A glutamate on a helix of the Vibrio acyl-CoA synthetase marks this site, sitting between an aspartate and a hydrophobic patch. The binder is an antibody Fv, and its CDR-H3 backbone hydrogen-bonds to that glutamate. All structures and binding effects here are predicted; none is measured.

Target: MKKVILLASLVMSASVFASTNTMTSHTSVYTDAYASKQQAYDAAFNLMDEMKAMNSAELKTALPIHENNVITPSVKIEDMSVSIDEFARSPGNIEYKAVLDVGYQYKFRESGNS

Starting design: VH: QVQLQQSGPRLVRPSQTLSLTCAISGDSIDSFFIRWNWIRQSPSRGLEWLGYTAYLRSWINDYAVSVKSRITVNPDTSRNQFTLQLNSVTPEDTALYYCARGRAILGFQYWGQGTLVTVSS VL: QSALTQPASVSGSPGQSITISCTGTSSDVKDGDYVSWYQQHPDKAPKVLLYYKFRRASGVSSRFSGSKSGNTASLTISGLQAEDQADYHCSSLTSNSQRVFGGGTKLTVL

Structure prediction before any mutation:
Amino acid sequence: MKKVILLASLVMSASVFASTNTMTSHTSVYTDAYASKQQAYDAAFNLMDEMKAMNSAELKTALPIHENNVITPSVKIEDMSVSIDEFARSPGNIEYKAVLDVGYQYKFRESGNS
Amino acid sequence: QVQLQQSGPRLVRPSQTLSLTCAISGDSIDSFFIRWNWIRQSPSRGLEWLGYTAYLRSWINDYAVSVKSRITVNPDTSRNQFTLQLNSVTPEDTALYYCARGRAILGFQYWGQGTLVTVSS
Amino acid sequence: QSALTQPASVSGSPGQSITISCTGTSSDVKDGDYVSWYQQHPDKAPKVLLYYKFRRASGVSSRFSGSKSGNTASLTISGLQAEDQADYHCSSLTSNSQRVFGGGTKLTVL
Repeated sequence: MKKVILLASLVMSASVFASTNTMTSHTSVYTDAYASKQQAYDAAFNLMDEMKAMNSAELKTALPIHENNVITPSVKIEDMSVSIDEFARSPGNIEYKAVLDVGYQYKFRESGNS
Repeated sequence: QVQLQQSGPRLVRPSQTLSLTCAISGDSIDSFFIRWNWIRQSPSRGLEWLGYTAYLRSWINDYAVSVKSRITVNPDTSRNQFTLQLNSVTPEDTALYYCARGRAILGFQYWGQGTLVTVSS
Repeated sequence: QSALTQPASVSGSPGQSITISCTGTSSDVKDGDYVSWYQQHPDKAPKVLLYYKFRRASGVSSRFSGSKSGNTASLTISGLQAEDQADYHCSSLTSNSQRVFGGGTKLTVL
């Protein structure tokens, strides 16, 4: 009698938990082309500051996230870096474009029967 | 150079829908991280942000709490423009309406010319 | 009631410096780093002067500068000129990403 009740209680308790997983990813965001390297850097650092000011809900929308059941408060930026691409489409016409690399992390839940 | 050109009717009857259009030149409406905003100004309320449309990985909107139940901001990629629709207007919606281009923290760097909309019978 | 408070008016003489304050009235208004400032002449659209971390917009004179202390951001105009006579608006964000504006400040150049 008591052993049967304990087994039923244990089975009911075990079915409540779902797994939580962590994803770490990177994406690139590009600036427009500019006539000077400084303009390209300035544009990229403005964009970097824009992303640092976003809350988790804004980041969830802005960043590539493919999973369902994302835990919105967990979305965060881990690092960012800027690099400059230099182009010349004709002699004497040099342009600069910056690349902002964004490293980010988020958590999501999977159901027990994925 | 980015320029914003507004159009739409200047007189709207109470209970009707206020509709305004903002045409964009010198930029694309689906430019990444760009917010296409509507802002209004009245003597009693000053400047009041109403909402935006933006393209990130899909089209998103956000609206001021005070108008959220009545407002829609829609992009039109084929015409490179965006619209304001404000439903069920009252005389309190009488204001000078601006469209504006910005990002979340870089301020509103480009503004339309403004459209004075009067809501009255 | 506005979530940002500005003085209704300020005045100064040419060559002087003036300061316009912008104070958050609730805890959900982001700190002064998030304040942007706009100049508006009569019958004109607002023009951005400063944005995030007191950065000046392109073409804006270095006579315009910003600072913060506590929940108050400040716009300072040095070397006051007649053409600085205008309305000045501050704007910020809340933690829920709502954009809010102050009531505006009329600057008179004496």

Numbering is sequential along each chain. Binder residues are labelled heavy or light, and unlabelled residues belong to the target.

Variant 1 combines heavy F32Q, heavy F33M and light R55Y. In CDR-H1, heavy F32 rests on V29 and heavy F33 covers L47, M51, M54 and A62. In CDR-L2, light R55 hydrogen-bonds to N46 and forms a salt bridge with D49. The predicted binding verdict is unfavorable. The model cannot place this variant reliably. Lost aromatic packing or the missing charge pair could be responsible.

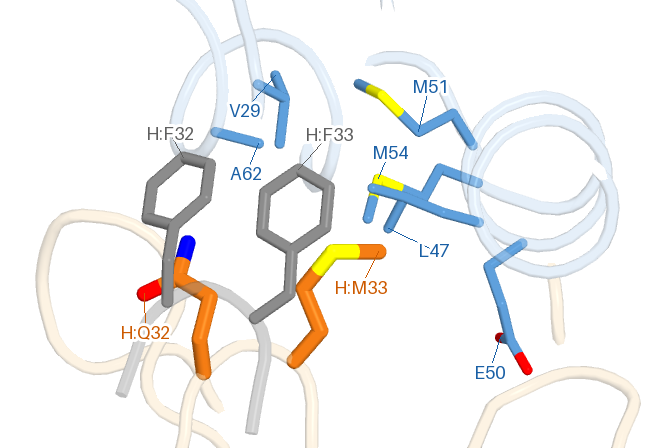
Heavy F33M and F32Q near V29, L47, M51 and M54, with old side chains gray, new ones orange and target residues blue. These views use one predicted model apiece and draw its polar contacts as dashes; the description keeps to bonds found in a majority of the models.

Variant 2 makes heavy F33L at the same hydrophobic patch, plus light S95E and light S97G in CDR-L3. Light S95 has no lasting contact, while light S97 hydrogen-bonds to N55. The prediction looks like a wash, so the start remains the running best. The leucine keeps only M54, and neither new light residue engages the target, suggesting that the lost contacts are dispensable.

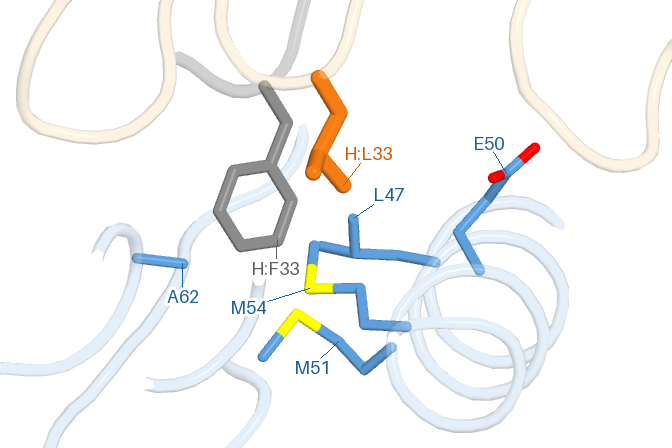
Heavy F33L beside L47, E50, M51, M54 and A62.

Variant 3 is heavy L56S, replacing a CDR-H2 leucine that lies against T61 and A62. It is predicted to associate less readily than the running best. No dependable pose emerges, but serine is probably too small and polar to cover those methyl-bearing residues.

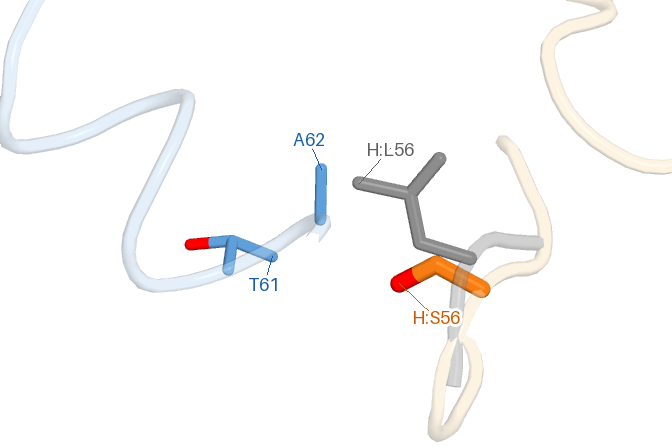
Heavy L56S near T61 and A62, laid onto the earlier design's pose.

Variant 4 is heavy I60F, where the CDR-H2 isoleucine touches only T61. With this mutation, the binder's hold is expected to tighten greatly, and it becomes the running best. The ring spans A57, E58 and T61, likely covering helix surface that isoleucine cannot reach. Elsewhere, heavy L56 meets E58 and heavy R103 forms a salt bridge with E50, although heavy D62 comes close to the like-charged E58.

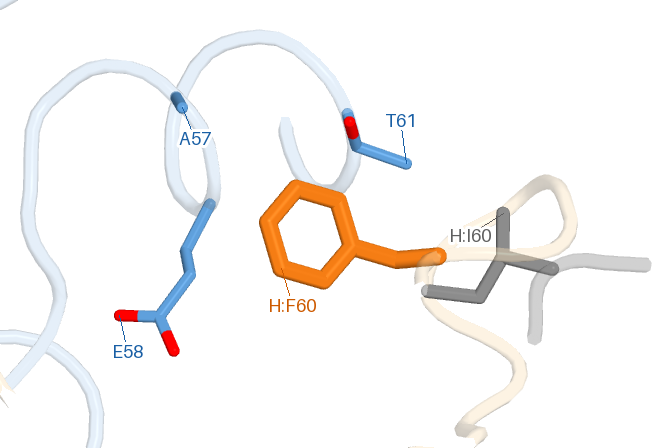
Heavy I60F beside A57, E58 and T61.

Variant 5 combines heavy F60N, heavy I105K and light Y52R. Heavy F60 covers the helix just described, heavy I105 in CDR-H3 lies on D49 and E50, and light Y52 in CDR-L2 touches D49. Modelled with the target, it is seemingly a much weaker binder. Its placement is uncertain. Losing the ring is a plausible cost, but this cannot be separated from the two added positive charges.

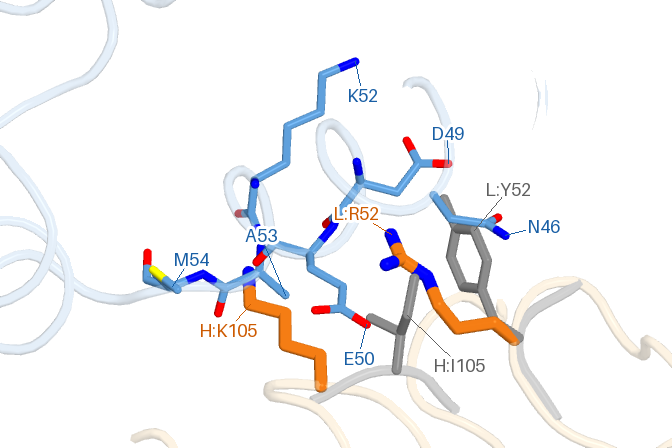
Heavy I105K and light Y52R near N46, D49 and E50, laid onto the earlier design's pose.

Variant 6 makes heavy I105T alone, changing the isoleucine over D49 and E50. The computed verdict is favorable, and the mutation is carried forward. Threonine keeps that packing and hydrogen-bonds to E50 through both backbone and side chain, while heavy R103 loses its salt bridge. A hydroxyl probably suits the carboxylate better than a hydrocarbon does.

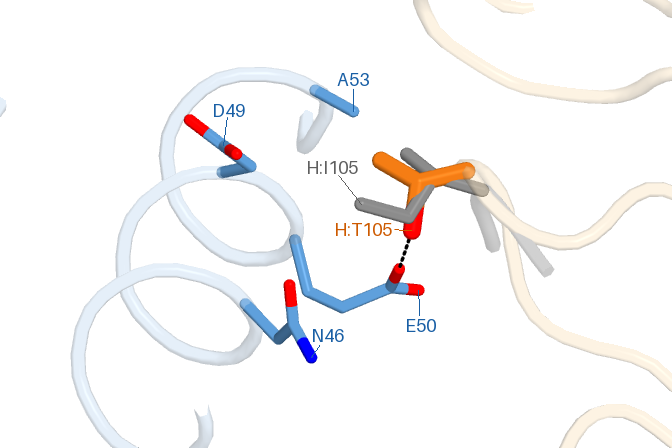
Heavy I105T among N46, D49, E50 and A53.

Variant 7 combines heavy F33T, heavy R103T and light K30G. Heavy F33 now covers L47, E50, M51 and M54, heavy R103 leans on E50, and light K30 in CDR-L1 grazes K52 and A53. In the model this looks like an improvement, and all three mutations join the running best. Both threonines touch E50, and heavy T103 hydrogen-bonds to it, while the glycine makes no stable contact. Heavy F32 gains L47 and light S97 bonds to N55, but heavy L56 loses a backbone bond to A62. Another hydroxyl at E50 may help, though this variant isolates no single mutation.

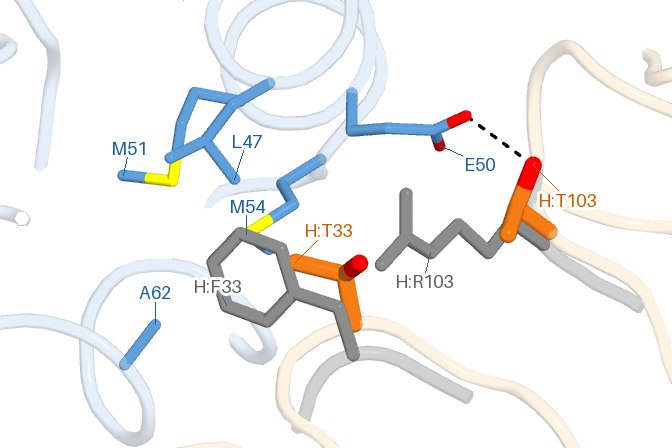
Heavy F33T and R103T near L47, E50, M51 and M54.

Variant 8 makes heavy T33L, heavy S58N and light R55K. Heavy T33 sits against E50, heavy S58 skims T61, and light R55 now only brushes N46 and D49. It is predicted to associate about as readily as the running best, which stays. Leucine adds L47 and M54, the asparagine and lysine remain marginal, and heavy L56 regains its backbone bond. Extra hydrophobic contact from heavy position 33 apparently buys little.

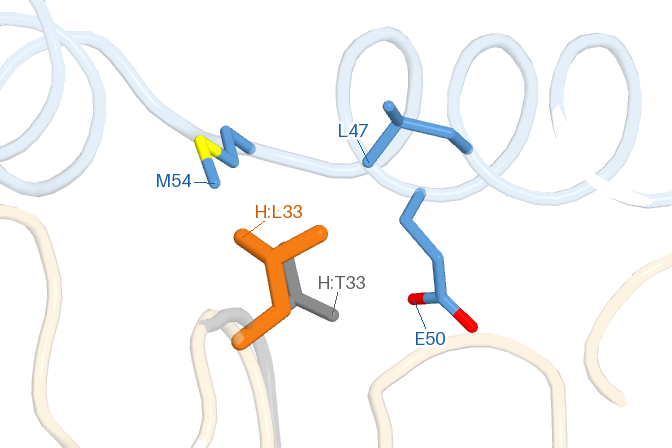
Heavy T33L beside L47, E50 and M54.

Variant 9 combines heavy S58N, heavy L106N and light Y52R. Heavy S58 and heavy L106 just reach T61 and E50, respectively, while light Y52 lies against D49 and hydrogen-bonds to it. With these mutations, the predicted hold stays about the same, and none is kept. Both asparagines remain peripheral. The arginine bonds to N46 and forms salt bridges with D49 and E50, whose value may be offset by the cost of stripping water from the charges.

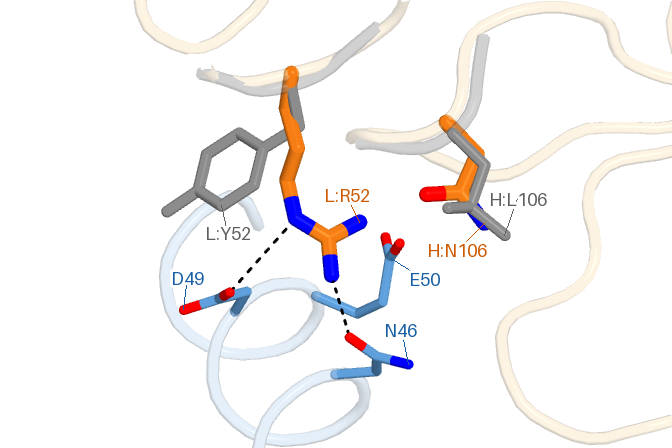
Light Y52R and heavy L106N near N46, D49 and E50.

Variant 10 makes heavy R57W, light Y34I and light L93Q. Heavy R57 in CDR-H2 runs along A62, L63 and P64. Light Y34 rests on A53, which light L93 hardly reaches. The modelled complex suggests a much weaker binder. The pose shifts, with tryptophan spreading over T27, S28, V29, M51, L63, P64 and V102, and isoleucine only grazing A53. Glutamine hydrogen-bonds to E58, while heavy Y52 loses its bond there and heavy L56 leaves E58 and T61. The bulky indole may pry CDR-H2 from its seat, though the light mutations could contribute.

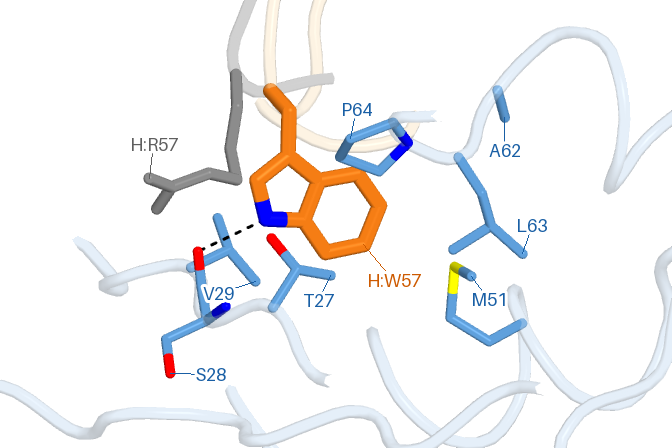
Heavy R57W near T27, S28, V29, L63 and P64, with the old binder laid onto the new pose.

Variant 11 is light F54G, removing a CDR-L2 ring that has no persistent target contact. The predicted verdict is neutral, and the running best stands. Glycine makes no contact either, so the position probably lies outside the interface.

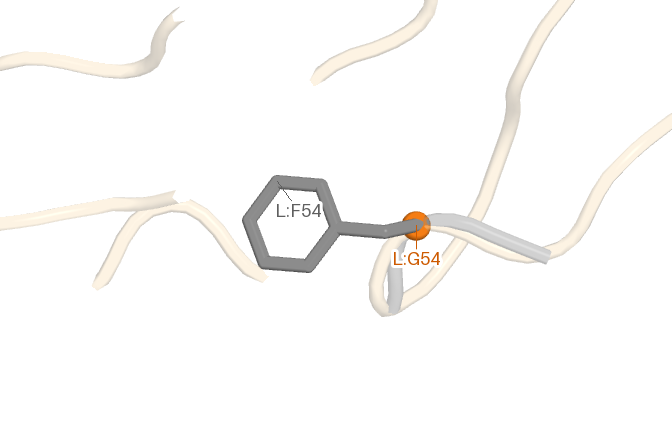
Light F54G, with no target residue close enough to draw.

Variant 12 is heavy F60L, replacing the ring over A57, E58 and T61. The prediction looks like a step backward. Leucine retains only E58. Heavy L56 gains M54 and heavy R57 gains a backbone bond to T61, but heavy T105 loses its backbone bond to E50. Since isoleucine also trails phenylalanine here, a broad, flat face seems to matter beyond hydrophobicity alone.

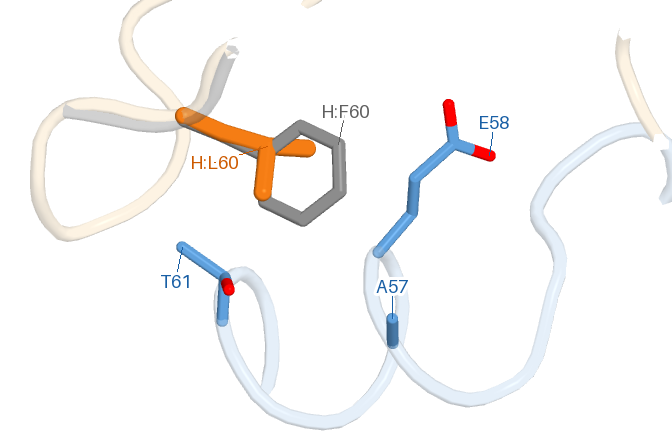
Heavy F60L beside A57, E58 and T61.

Variant 13 is heavy T103V, changing a threonine that both touches and hydrogen-bonds to E50. It is computed to associate less readily than the running best. Valine keeps the packing without the bond. Heavy T33 also moves from E50 to M54, and heavy L56 recovers its backbone bond to A62. Because valine and threonine have nearly the same shape, the missing hydroxyl is the likely cause.

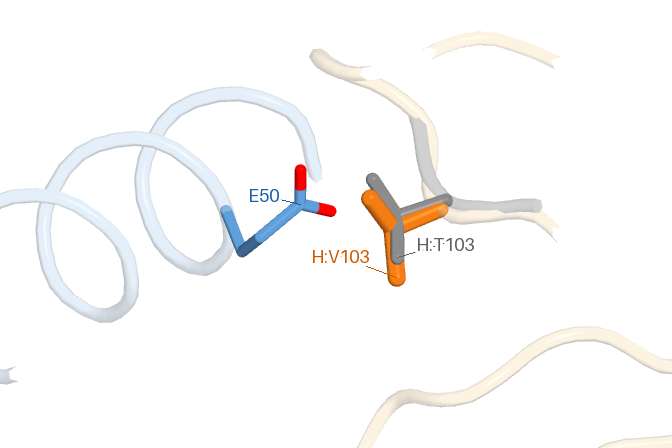
Heavy T103V beside E50.

Variant 14 is light Y34L, at the CDR-L1 tyrosine resting on A53. With leucine present, the binder's grip is expected to hold about level, and the running best is unchanged. Leucine still covers A53, though heavy T33 loses E50. This small nonpolar contact apparently needs no aromatic ring.

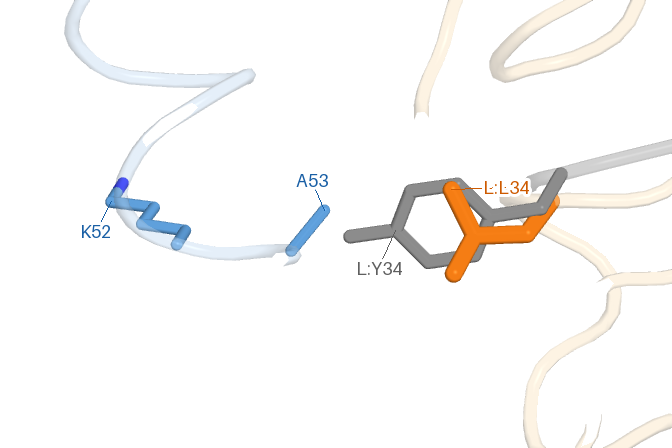
Light Y34L near K52 and A53.

The best design overall is variant 7, which carries heavy F33T, I60F, R103T and I105T with light K30G. Its interface is modelled with confidence, and it is predicted to bind far better than the start.

Final design: VH: QVQLQQSGPRLVRPSQTLSLTCAISGDSIDSFTIRWNWIRQSPSRGLEWLGYTAYLRSWFNDYAVSVKSRITVNPDTSRNQFTLQLNSVTPEDTALYYCARGTATLGFQYWGQGTLVTVSS VL: QSALTQPASVSGSPGQSITISCTGTSSDVGDGDYVSWYQQHPDKAPKVLLYYKFRRASGVSSRFSGSKSGNTASLTISGLQAEDQADYHCSSLTSNSQRVFGGGTKLTVL

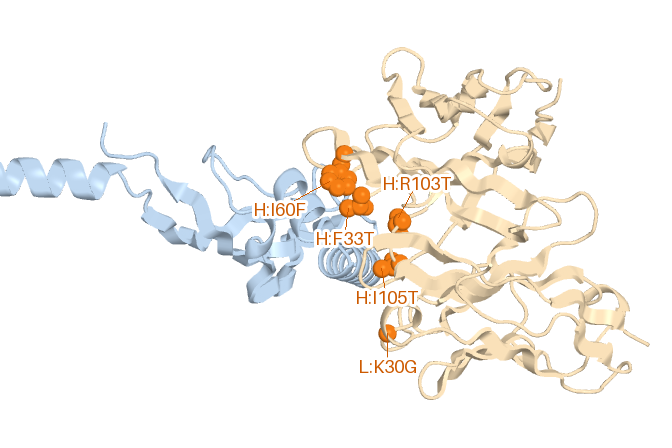
The whole final complex, with the target pale blue, the binder pale orange and side chains that differ from the start as orange spheres.

The predictions favor a binder with two main anchors. One is a pair of small hydroxyl side chains, heavy T103 and heavy T105, that hydrogen-bond to E50 alongside the backbone of heavy A104. The other is an aromatic ring at heavy 60 across A57, E58 and T61, supported by a hydrophobic leucine at heavy 56. Around these, heavy F32 covers the hydrophobic patch, and heavy R35 and heavy Y52 pair with E58, although no variant tests these three individually.

Heavy 33, heavy 58 and light 54 appear tolerant, and light 34 accepts leucine. The predictions disfavor a small polar residue at heavy 56, an aliphatic one at heavy 60, and the absence of either CDR-H3 hydroxyl. Bulk at heavy 57 is suspect, and extra salt bridges from light 52 bring no evident predicted gain, though both appear only alongside other mutations.